# Designing a minibinder for a Cytophagales nucleotidyl transferase domain protein

A phenylalanine sits just after a proline, at the start of a short helix near the target's C-terminus. The target is a polymerase nucleotidyl transferase domain-containing protein from Cytophagales, and the binder is a helical protein of 84 residues. All structures and outcomes here are computed predictions, and none has been tested by experiment.

Target: MKATTIDREFILETLRAIRDRLRTEFGIERIGLYGSFARNEQTEKSDIDLVYELAVGRHLVWQEKDRLYRILRRRLHRKIDLVNQEIMNPFVSYYMRKDVIYV

Starting binder: MKELIEEMVKIVEEIFSKNEKFIPDMRKWLKSVRKYVKKNNIEEVIELFESVVEYLENHGFKAEKKRKKLKRLYEELKRRHRRQ

Here is the predicted structure of the unmutated complex.
């Protein structure tokens, strides 16, 4: 039975706690929370929307993306929609920029 | 100003409607464009189009003529807004 409320502050604190690991292991220069959790409008069905930016010249291969997802999934306890800012759907990026909180 | 923006919308639809993955998000985006046109909030309309123009410049699209036309109209929209 879960004792932890999964909300904006829990997610942000979790991301801050692993920020150095994300930078060192994946080359992630910054990671942000956007969408319903960033706005405190989430429901029981809401996915956690995360956007990340890589260091110049850095790319993630499939195995790295999978590992990154598993690290985040284990700590956040919810389905994650994880996207690289560089290739983000342009019709989504406008809305992301309005509510994103970077750690 | 409205006629310019409507032409820009048409171009965006022509470029992106060929790929089903964009359609739901493009529809939401279009509602926002129309909302801010109604409110006469041209700064937000410019921001809405900025994301599309930047994406197309960075991702090498086969619709080069349409991309260049959209870029030209986007620059014109910004220029007209600056003159207010």
């Amino acid at each position: 039975m879960k004792a932890t409320t999964i909300d904006r502050e829990f997610i942000l604190e979790t991301l801050r706690a692993i920020r150095d690991r994300l930078r060192t292991e994946f080359g992630i220069e910054r990671i942000g929370l956007y969408g319903s959790f960033a706005r405190n409008e989430q429901t029981e069905k809401s996915d956690i929307d995360l956007v990340y930016e890589l260091a110049v010249g850095r790319h993630l291969v499939w195995q790295e993306k999978d590992r990154l997802y598993r690290i985040l999934r284990r700590r956040l306890h919810r389905k994650i929609d994880l996207v690289n800012q560089e290739i983000m759907n342009p019709f989504v990026s406008y809305y992301m920029r309005k509510d994103v909180i970077y750690v | 100003m409205k006629e310019l923006i409507e032409e820009m919308v048409k171009i965006v639809e022509e470029i992106f409607s060929k790929n089903e993955k964009f359609i739901p998000d493009m529809r939401k985006w279009l509602k926002s464009v129309r909302k801010y046109v109604k409110k006469n909030n041209i700064e937000e309309v410019i921001e809405l189009f900025e994301s599309v123009v930047e994406y197309l410049e960075n991702h090498g699209f086969k619709a080069e003529k349409k991309r260049k036309k959209l870029k030209r109209l986007y620059e014109e929209l910004k220029r007209r807004h600056r003159r207010q």

The site comprises the target's loop from Glu86 to Asn89 and the helix carrying Pro90, Phe91, Tyr94, Tyr95, Arg97 and Lys98. Below, residues numbered above 84 belong to the target, and all others to the binder. Each trial makes its swaps on the best design so far, called the template.

## Trial 1: F16W/S32D/L48M

F16W/S32D/L48M is predicted to stabilize the complex. In helix 1, Trp16 lays a larger ring against the target's Pro90 and Phe91. In helix 2, Asp32 keeps serine's hydrogen bond to Tyr95, while in helix 3, Met48 replaces leucine against Tyr94. Glu44 gains packing with Tyr94 as Glu47 loses it, and Lys28 slips from Tyr95.

The swapped positions keep their partners, so the contacts do not single out a cause. All three swaps enter the template.

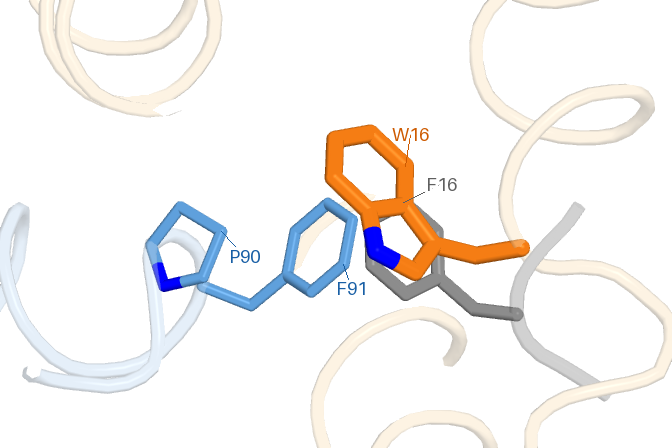
F16W beside the target's Pro90 and Phe91, with the old side chain gray, the new one orange and target residues blue. The close-ups each come from a single predicted structure, whose polar contacts are dashed; the discussion ignores those that don't recur across predictions.

## Trial 2: D25P/D32I/Y55K

By the model, D25P/D32I/Y55K is far less likely to bind, and no reliable arrangement emerges. In the template, Asp25 hydrogen-bonds to the target's Asn89, Asp32 does so to Tyr95, and Tyr55 rests on Pro90. Proline can disrupt a helix, isoleucine's side chain cannot hydrogen-bond, and lysine has no ring, so any of them could be responsible.

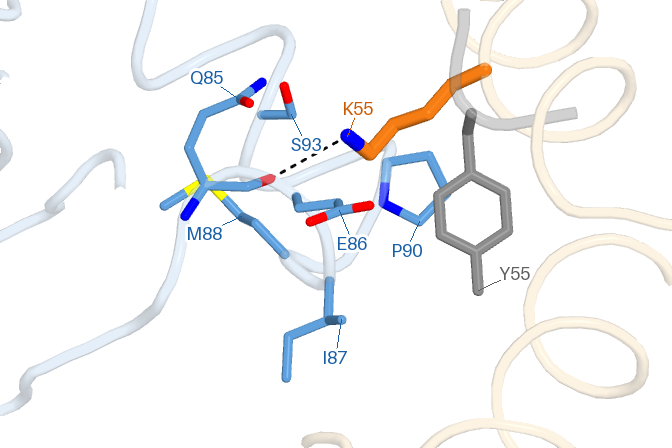
Y55K near the target's Ile87, Met88 and Pro90.

## Trial 3: M26K/E47W/M48I

M26K/E47W/M48I is predicted to destabilize the complex severely, leaving the binder's placement uncertain. Lys26 puts a charge where methionine touched the target's hydrophobic Phe91. Trp47 removes the acid that paired with Lys98, and branched Ile48 may fit Tyr94 less easily than methionine.

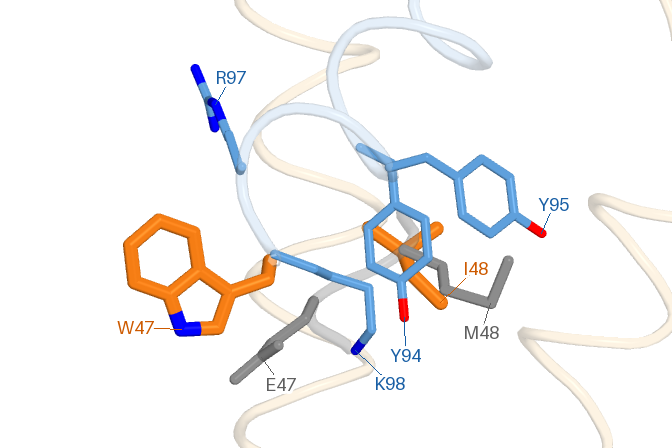
E47W and M48I near the target's Tyr94, Tyr95, Arg97 and Lys98.

## Trial 4: E44I/S51I/V52Y

With E44I/S51I/V52Y, the model finds binding less likely. Glu44 had hydrogen-bonded to the target's Tyr94 and formed a salt bridge with Lys98, whereas Ile44 only grazes Tyr94. Ile51 trades a hydrogen bond to Tyr94's backbone for added packing with Arg97, and Tyr52 reaches Pro90 as well as Phe91. The extra packing may not repay the lost polar bonds.

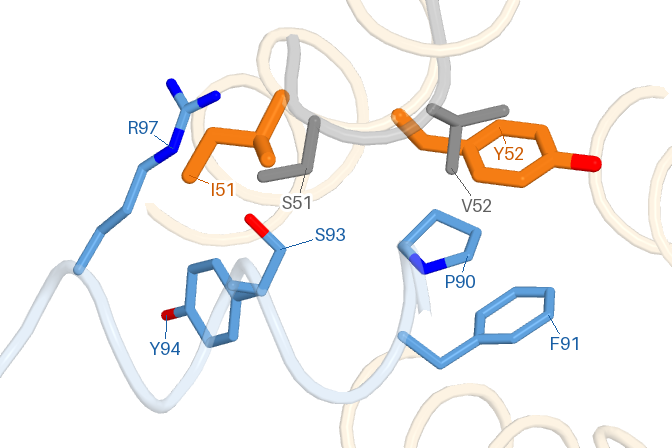
S51I and V52Y beside the target's Pro90, Phe91, Tyr94 and Arg97.

## Trial 5: D25E/S51V/Y55P

Predicted binding falls sharply with D25E/S51V/Y55P, and the model cannot dock the variant convincingly. Glu25 lengthens the side chain that met the target's Asn89, and Val51 lacks serine's hydroxyl. Pro55 is a natural suspect, since it removes the ring against Pro90 and may kink helix 3.

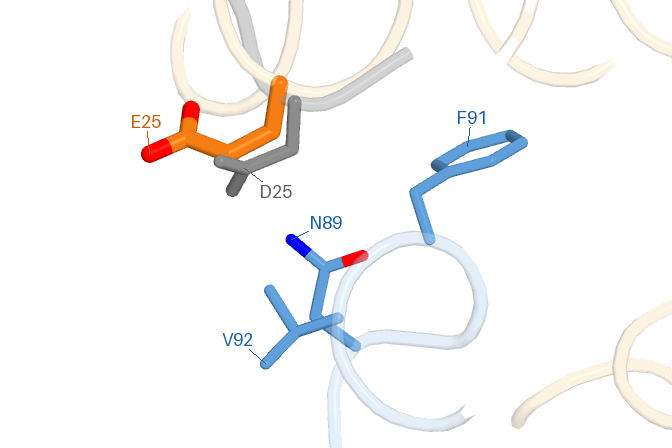
D25E laid onto the template's pose, near the target's Asn89, Phe91 and Val92.

## Trial 6: K28L

K28L leaves the predicted stability essentially unchanged. Lysine and leucine both merely brush the target's Tyr95, which suggests that this side chain contributes little. The template keeps Lys28.

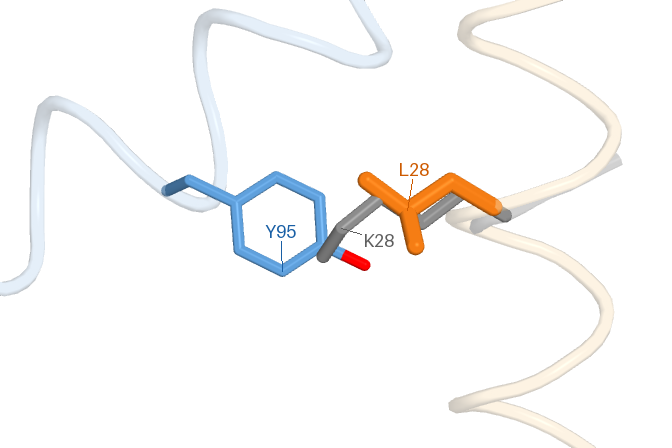
K28L beside the target's Tyr95.

## Trial 7: F22Y/E47D/M48F

F22Y/E47D/M48F makes binding much less likely by the model, which settles on no dependable complex. Phe22 had nestled against the target's Asn89, Pro90 and Phe91, where an added hydroxyl may not fit. Asp47 has less reach toward Lys98, and Phe48 may crowd Tyr94. Even conservative-looking swaps can be costly in combination.

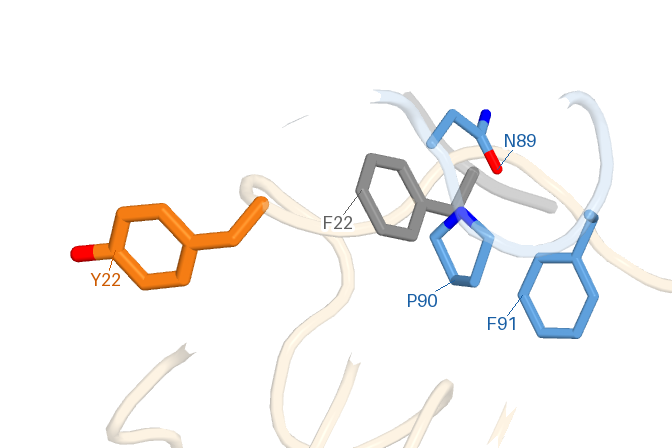
F22Y placed on the template's pose, with the target's Asn89, Pro90 and Phe91.

## Trial 8: D25E/E44R/Y55F

A large predicted destabilization follows D25E/E44R/Y55F, with no trustworthy binding geometry. Arg44 reverses the charge that paired with the target's Lys98, so repulsion is a plausible cause. However, Glu25 also alters the reach to Asn89, and Phe55 removes the hydroxyl from the ring beside Pro90.

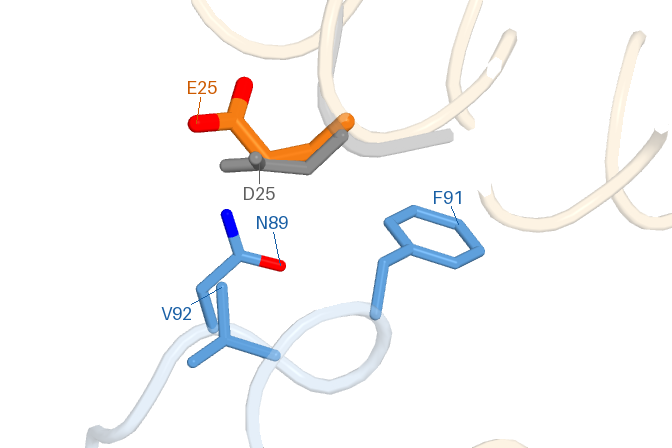
D25E overlaid on the template's pose, beside the target's Asn89, Phe91 and Val92.

## Trial 9: M26I/E54L/Y55H

The model rates M26I/E54L/Y55H far less likely to bind and cannot position it reliably. Leu54 cannot form glutamate's salt bridge with the target's Arg97. Ile26 changes the shape offered to Phe91, and His55 offers Pro90 a smaller, more polar ring. Their separate effects are unknown.

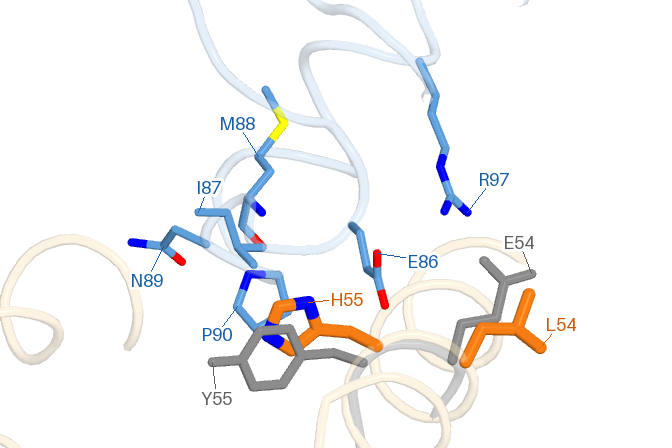
Y55H and E54L set on the template's pose, near the target's Ile87, Pro90 and Arg97.

## Trial 10: F22Y/M26F/E44S

F22Y/M26F/E44S strongly destabilizes the predicted complex, and the binder docks differently. Tyr22 keeps the target's Phe91 but leaves Asn89 and Pro90 for Tyr94 and a hydrogen bond to Tyr95. Phe26 loses methionine's contact with Phe91 and just skims Pro90, while Ser44 has no lasting partner. The bulkier rings may not fit the original arrangement, which also lacks its acid at 44.

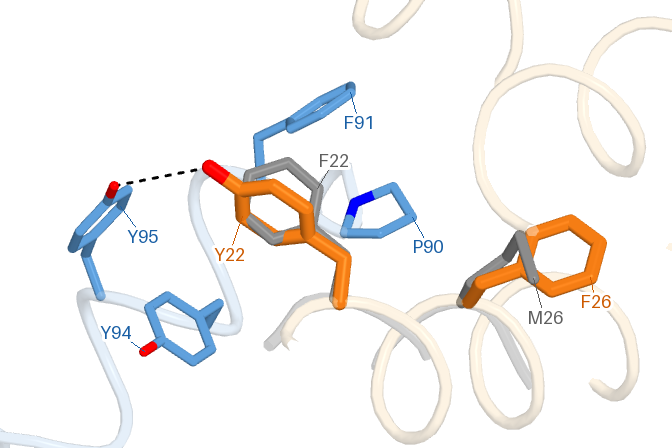
F22Y and M26F with the target's Pro90, Phe91, Tyr94 and Tyr95, the old binder laid onto the new pose.

## Trial 11: E50Y/V52S/Y55F

For E50Y/V52S/Y55F, modelled binding drops steeply and the docking is unresolved. Glu50 had only marginal contact with the target's Arg97. Ser52 puts a small polar group where valine met Phe91, probably a poor exchange, although Phe55 beside Pro90 may share the blame.

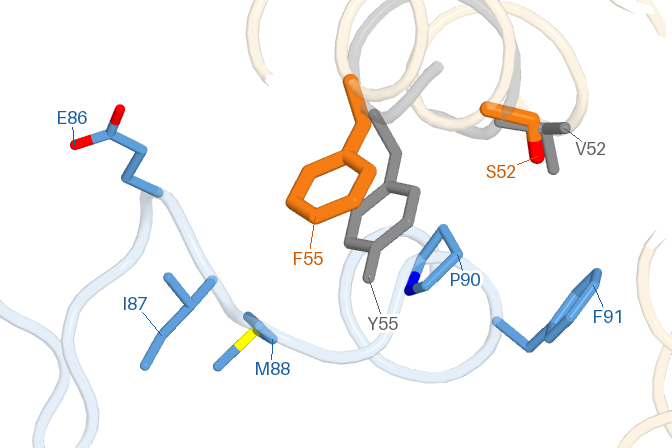
Y55F and V52S mapped onto the template's pose, near the target's Ile87, Pro90 and Phe91.

## Trial 12: N58K

N58K makes the binder more likely to bind, by the model. Asn58, in helix 3, had no persistent target contact, while the longer, positive lysine forms a salt bridge with the target's Glu86. The swap stands alone and so earns the credit, most likely through that charge pair. Lys58 joins the template.

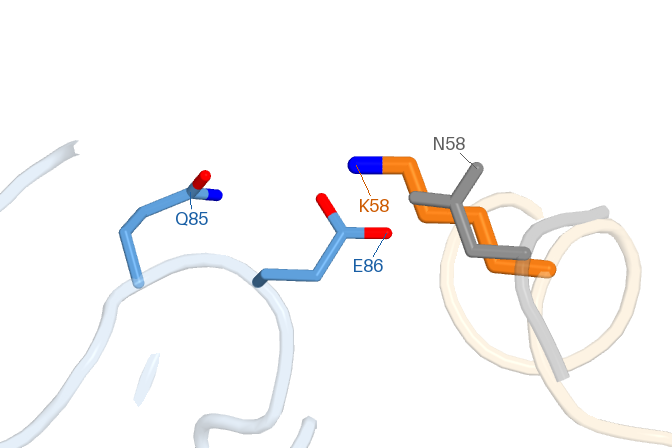
N58K beside the target's Gln85 and Glu86.

## Trial 13: Y36R/E44K/S51A

Y36R/E44K/S51A is predicted to destabilize the complex greatly. Lys44 places a positive charge near the target's Lys98, turning attraction into likely repulsion. Ala51 still touches Tyr94 but lacks the hydrogen bond that serine makes to Arg97 in this template. Arg36 gives up a faint contact with Tyr94, and Asp32 loses its packing with Tyr95.

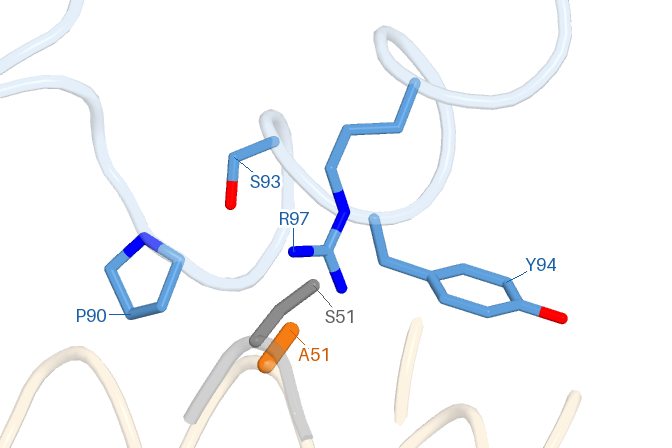
S51A among the target's Pro90, Ser93, Tyr94 and Arg97.

## Trial 14: W29F

W29F alone makes binding far less likely in the model, with no credible docked structure. Trp29, in helix 2, lies against the target's Phe91. Phenylalanine is aromatic too, so the loss suggests that tryptophan's greater size or its ring NH matters, whether for the interface or for the binder's own fold.

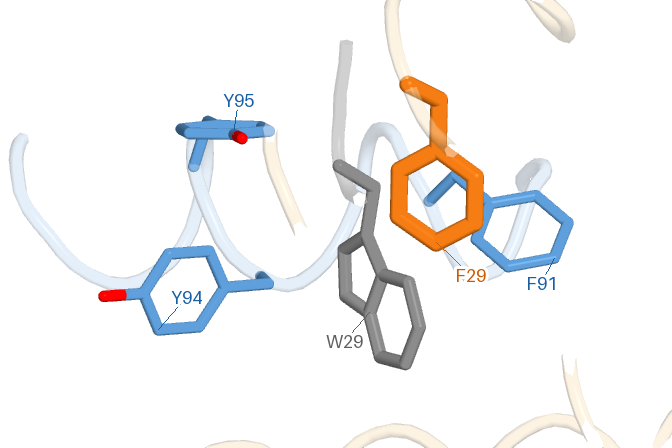
W29F superimposed on the template's pose, with the target's Phe91, Tyr94 and Tyr95.

## Trial 15: F22L/E44R/E54D

The predicted complex is much less stable with F22L/E44R/E54D, and the binder changes position. Leu22 touches the target's Phe91 and Tyr94 but abandons Asn89 and Pro90. Arg44 leaves Tyr94 and Lys98 for Ile87 and a salt bridge with Glu86, while Asp54 loses Arg97. A new salt bridge need not signal a gain when the original interface is lost.

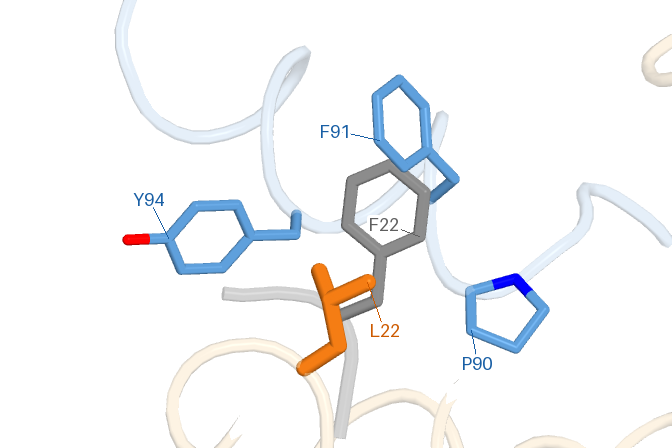
F22L with the target's Pro90, Phe91 and Tyr94, the old binder laid onto the new pose.

## Trial 16: D25S/S51I/H59F

The model predicts that D25S/S51I/H59F stabilizes the complex. Ser25 keeps the hydrogen bond to the target's Asn89 but no longer touches Val92. Ile51 gives up its hydrogen bond to Arg97 and fits against Pro90, Tyr94 and Arg97. Phe59 exchanges histidine's hydrogen bond to Glu86's backbone for packing with Glu86 and Ile87. Trp29 adds Tyr94 and Tyr95, Lys28 regains a backbone hydrogen bond to Tyr95, and Glu54 loses its salt bridge.

Broader nonpolar contact plausibly explains the gain, though no swap is isolated. S51I also appears in trial 4, so the loss there may have come from its companions. All three swaps pass into the template.

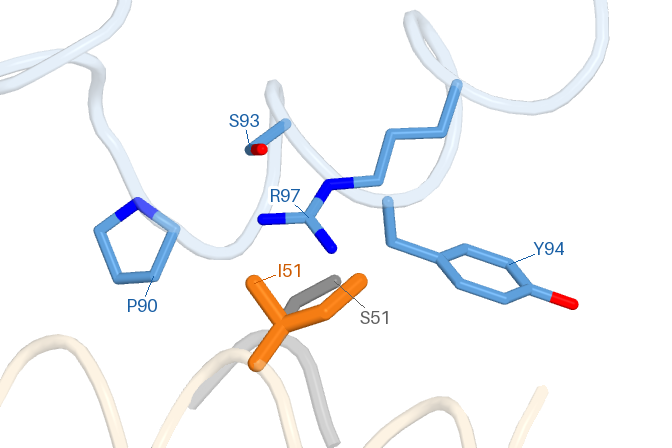
S51I amid the target's Pro90, Ser93, Tyr94 and Arg97.

## Trial 17: W16F/R27L/E43A

W16F/R27L/E43A is about as likely to bind as the template, by the model. Phe16 meets the target's Pro90 and Phe91 just as tryptophan does, and positions 27 and 43 stay clear of the target. Either ring seems to serve at 16, hinting that trial 1 owed its gain to other swaps. The template stands.

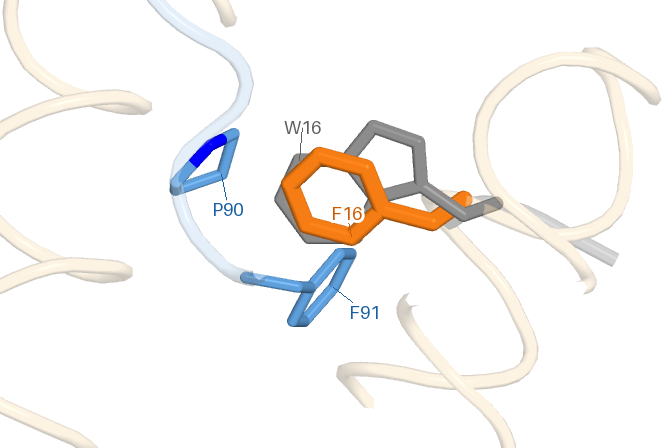
W16F next to the target's Pro90 and Phe91.

## The final design

The best design comes from trial 16 and carries F16W/D25S/S32D/L48M/S51I/N58K/H59F. By the model, it is far more likely to bind than the starting binder, and its interface is predicted with confidence.

Final binder: MKELIEEMVKIVEEIWSKNEKFIPSMRKWLKDVRKYVKKNNIEEVIEMFEIVVEYLEKFGFKAEKKRKKLKRLYEELKRRHRRQ

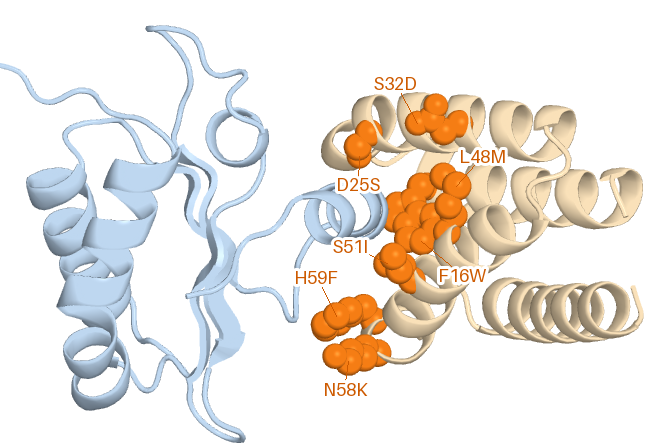
The final complex, with the target pale blue, the binder pale orange and side chains that differ from the start as orange spheres.

## What this target wants

The predictions favor a hydrophobic cradle for the target's Pro90 and Phe91, built from binder Val12, an aromatic at 16, Phe22, Met26, Trp29, Val52 and Tyr55. Trp29 has the clearest individual support. Every variant altering 22, 26, 52 or 55 fares worse, though always with other swaps present.

Around that core, they favor Met48 and Ile51 against the target's Tyr94, short hydrogen-bonding side chains at 25 and 32 for Asn89 and Tyr95, and glutamates at 44 and 47 for Lys98. Toward the loop, they favor Phe59 against Glu86 and Ile87, and lysine at 58, although its salt bridge to Glu86 is not among the final design's contacts. Positions 27, 28 and 43 appear tolerant.

The predictions argue against shrinking Trp29 and, less directly, against positive charge facing Lys98, prolines within the binding helices, and polar replacements in the cradle around Phe91.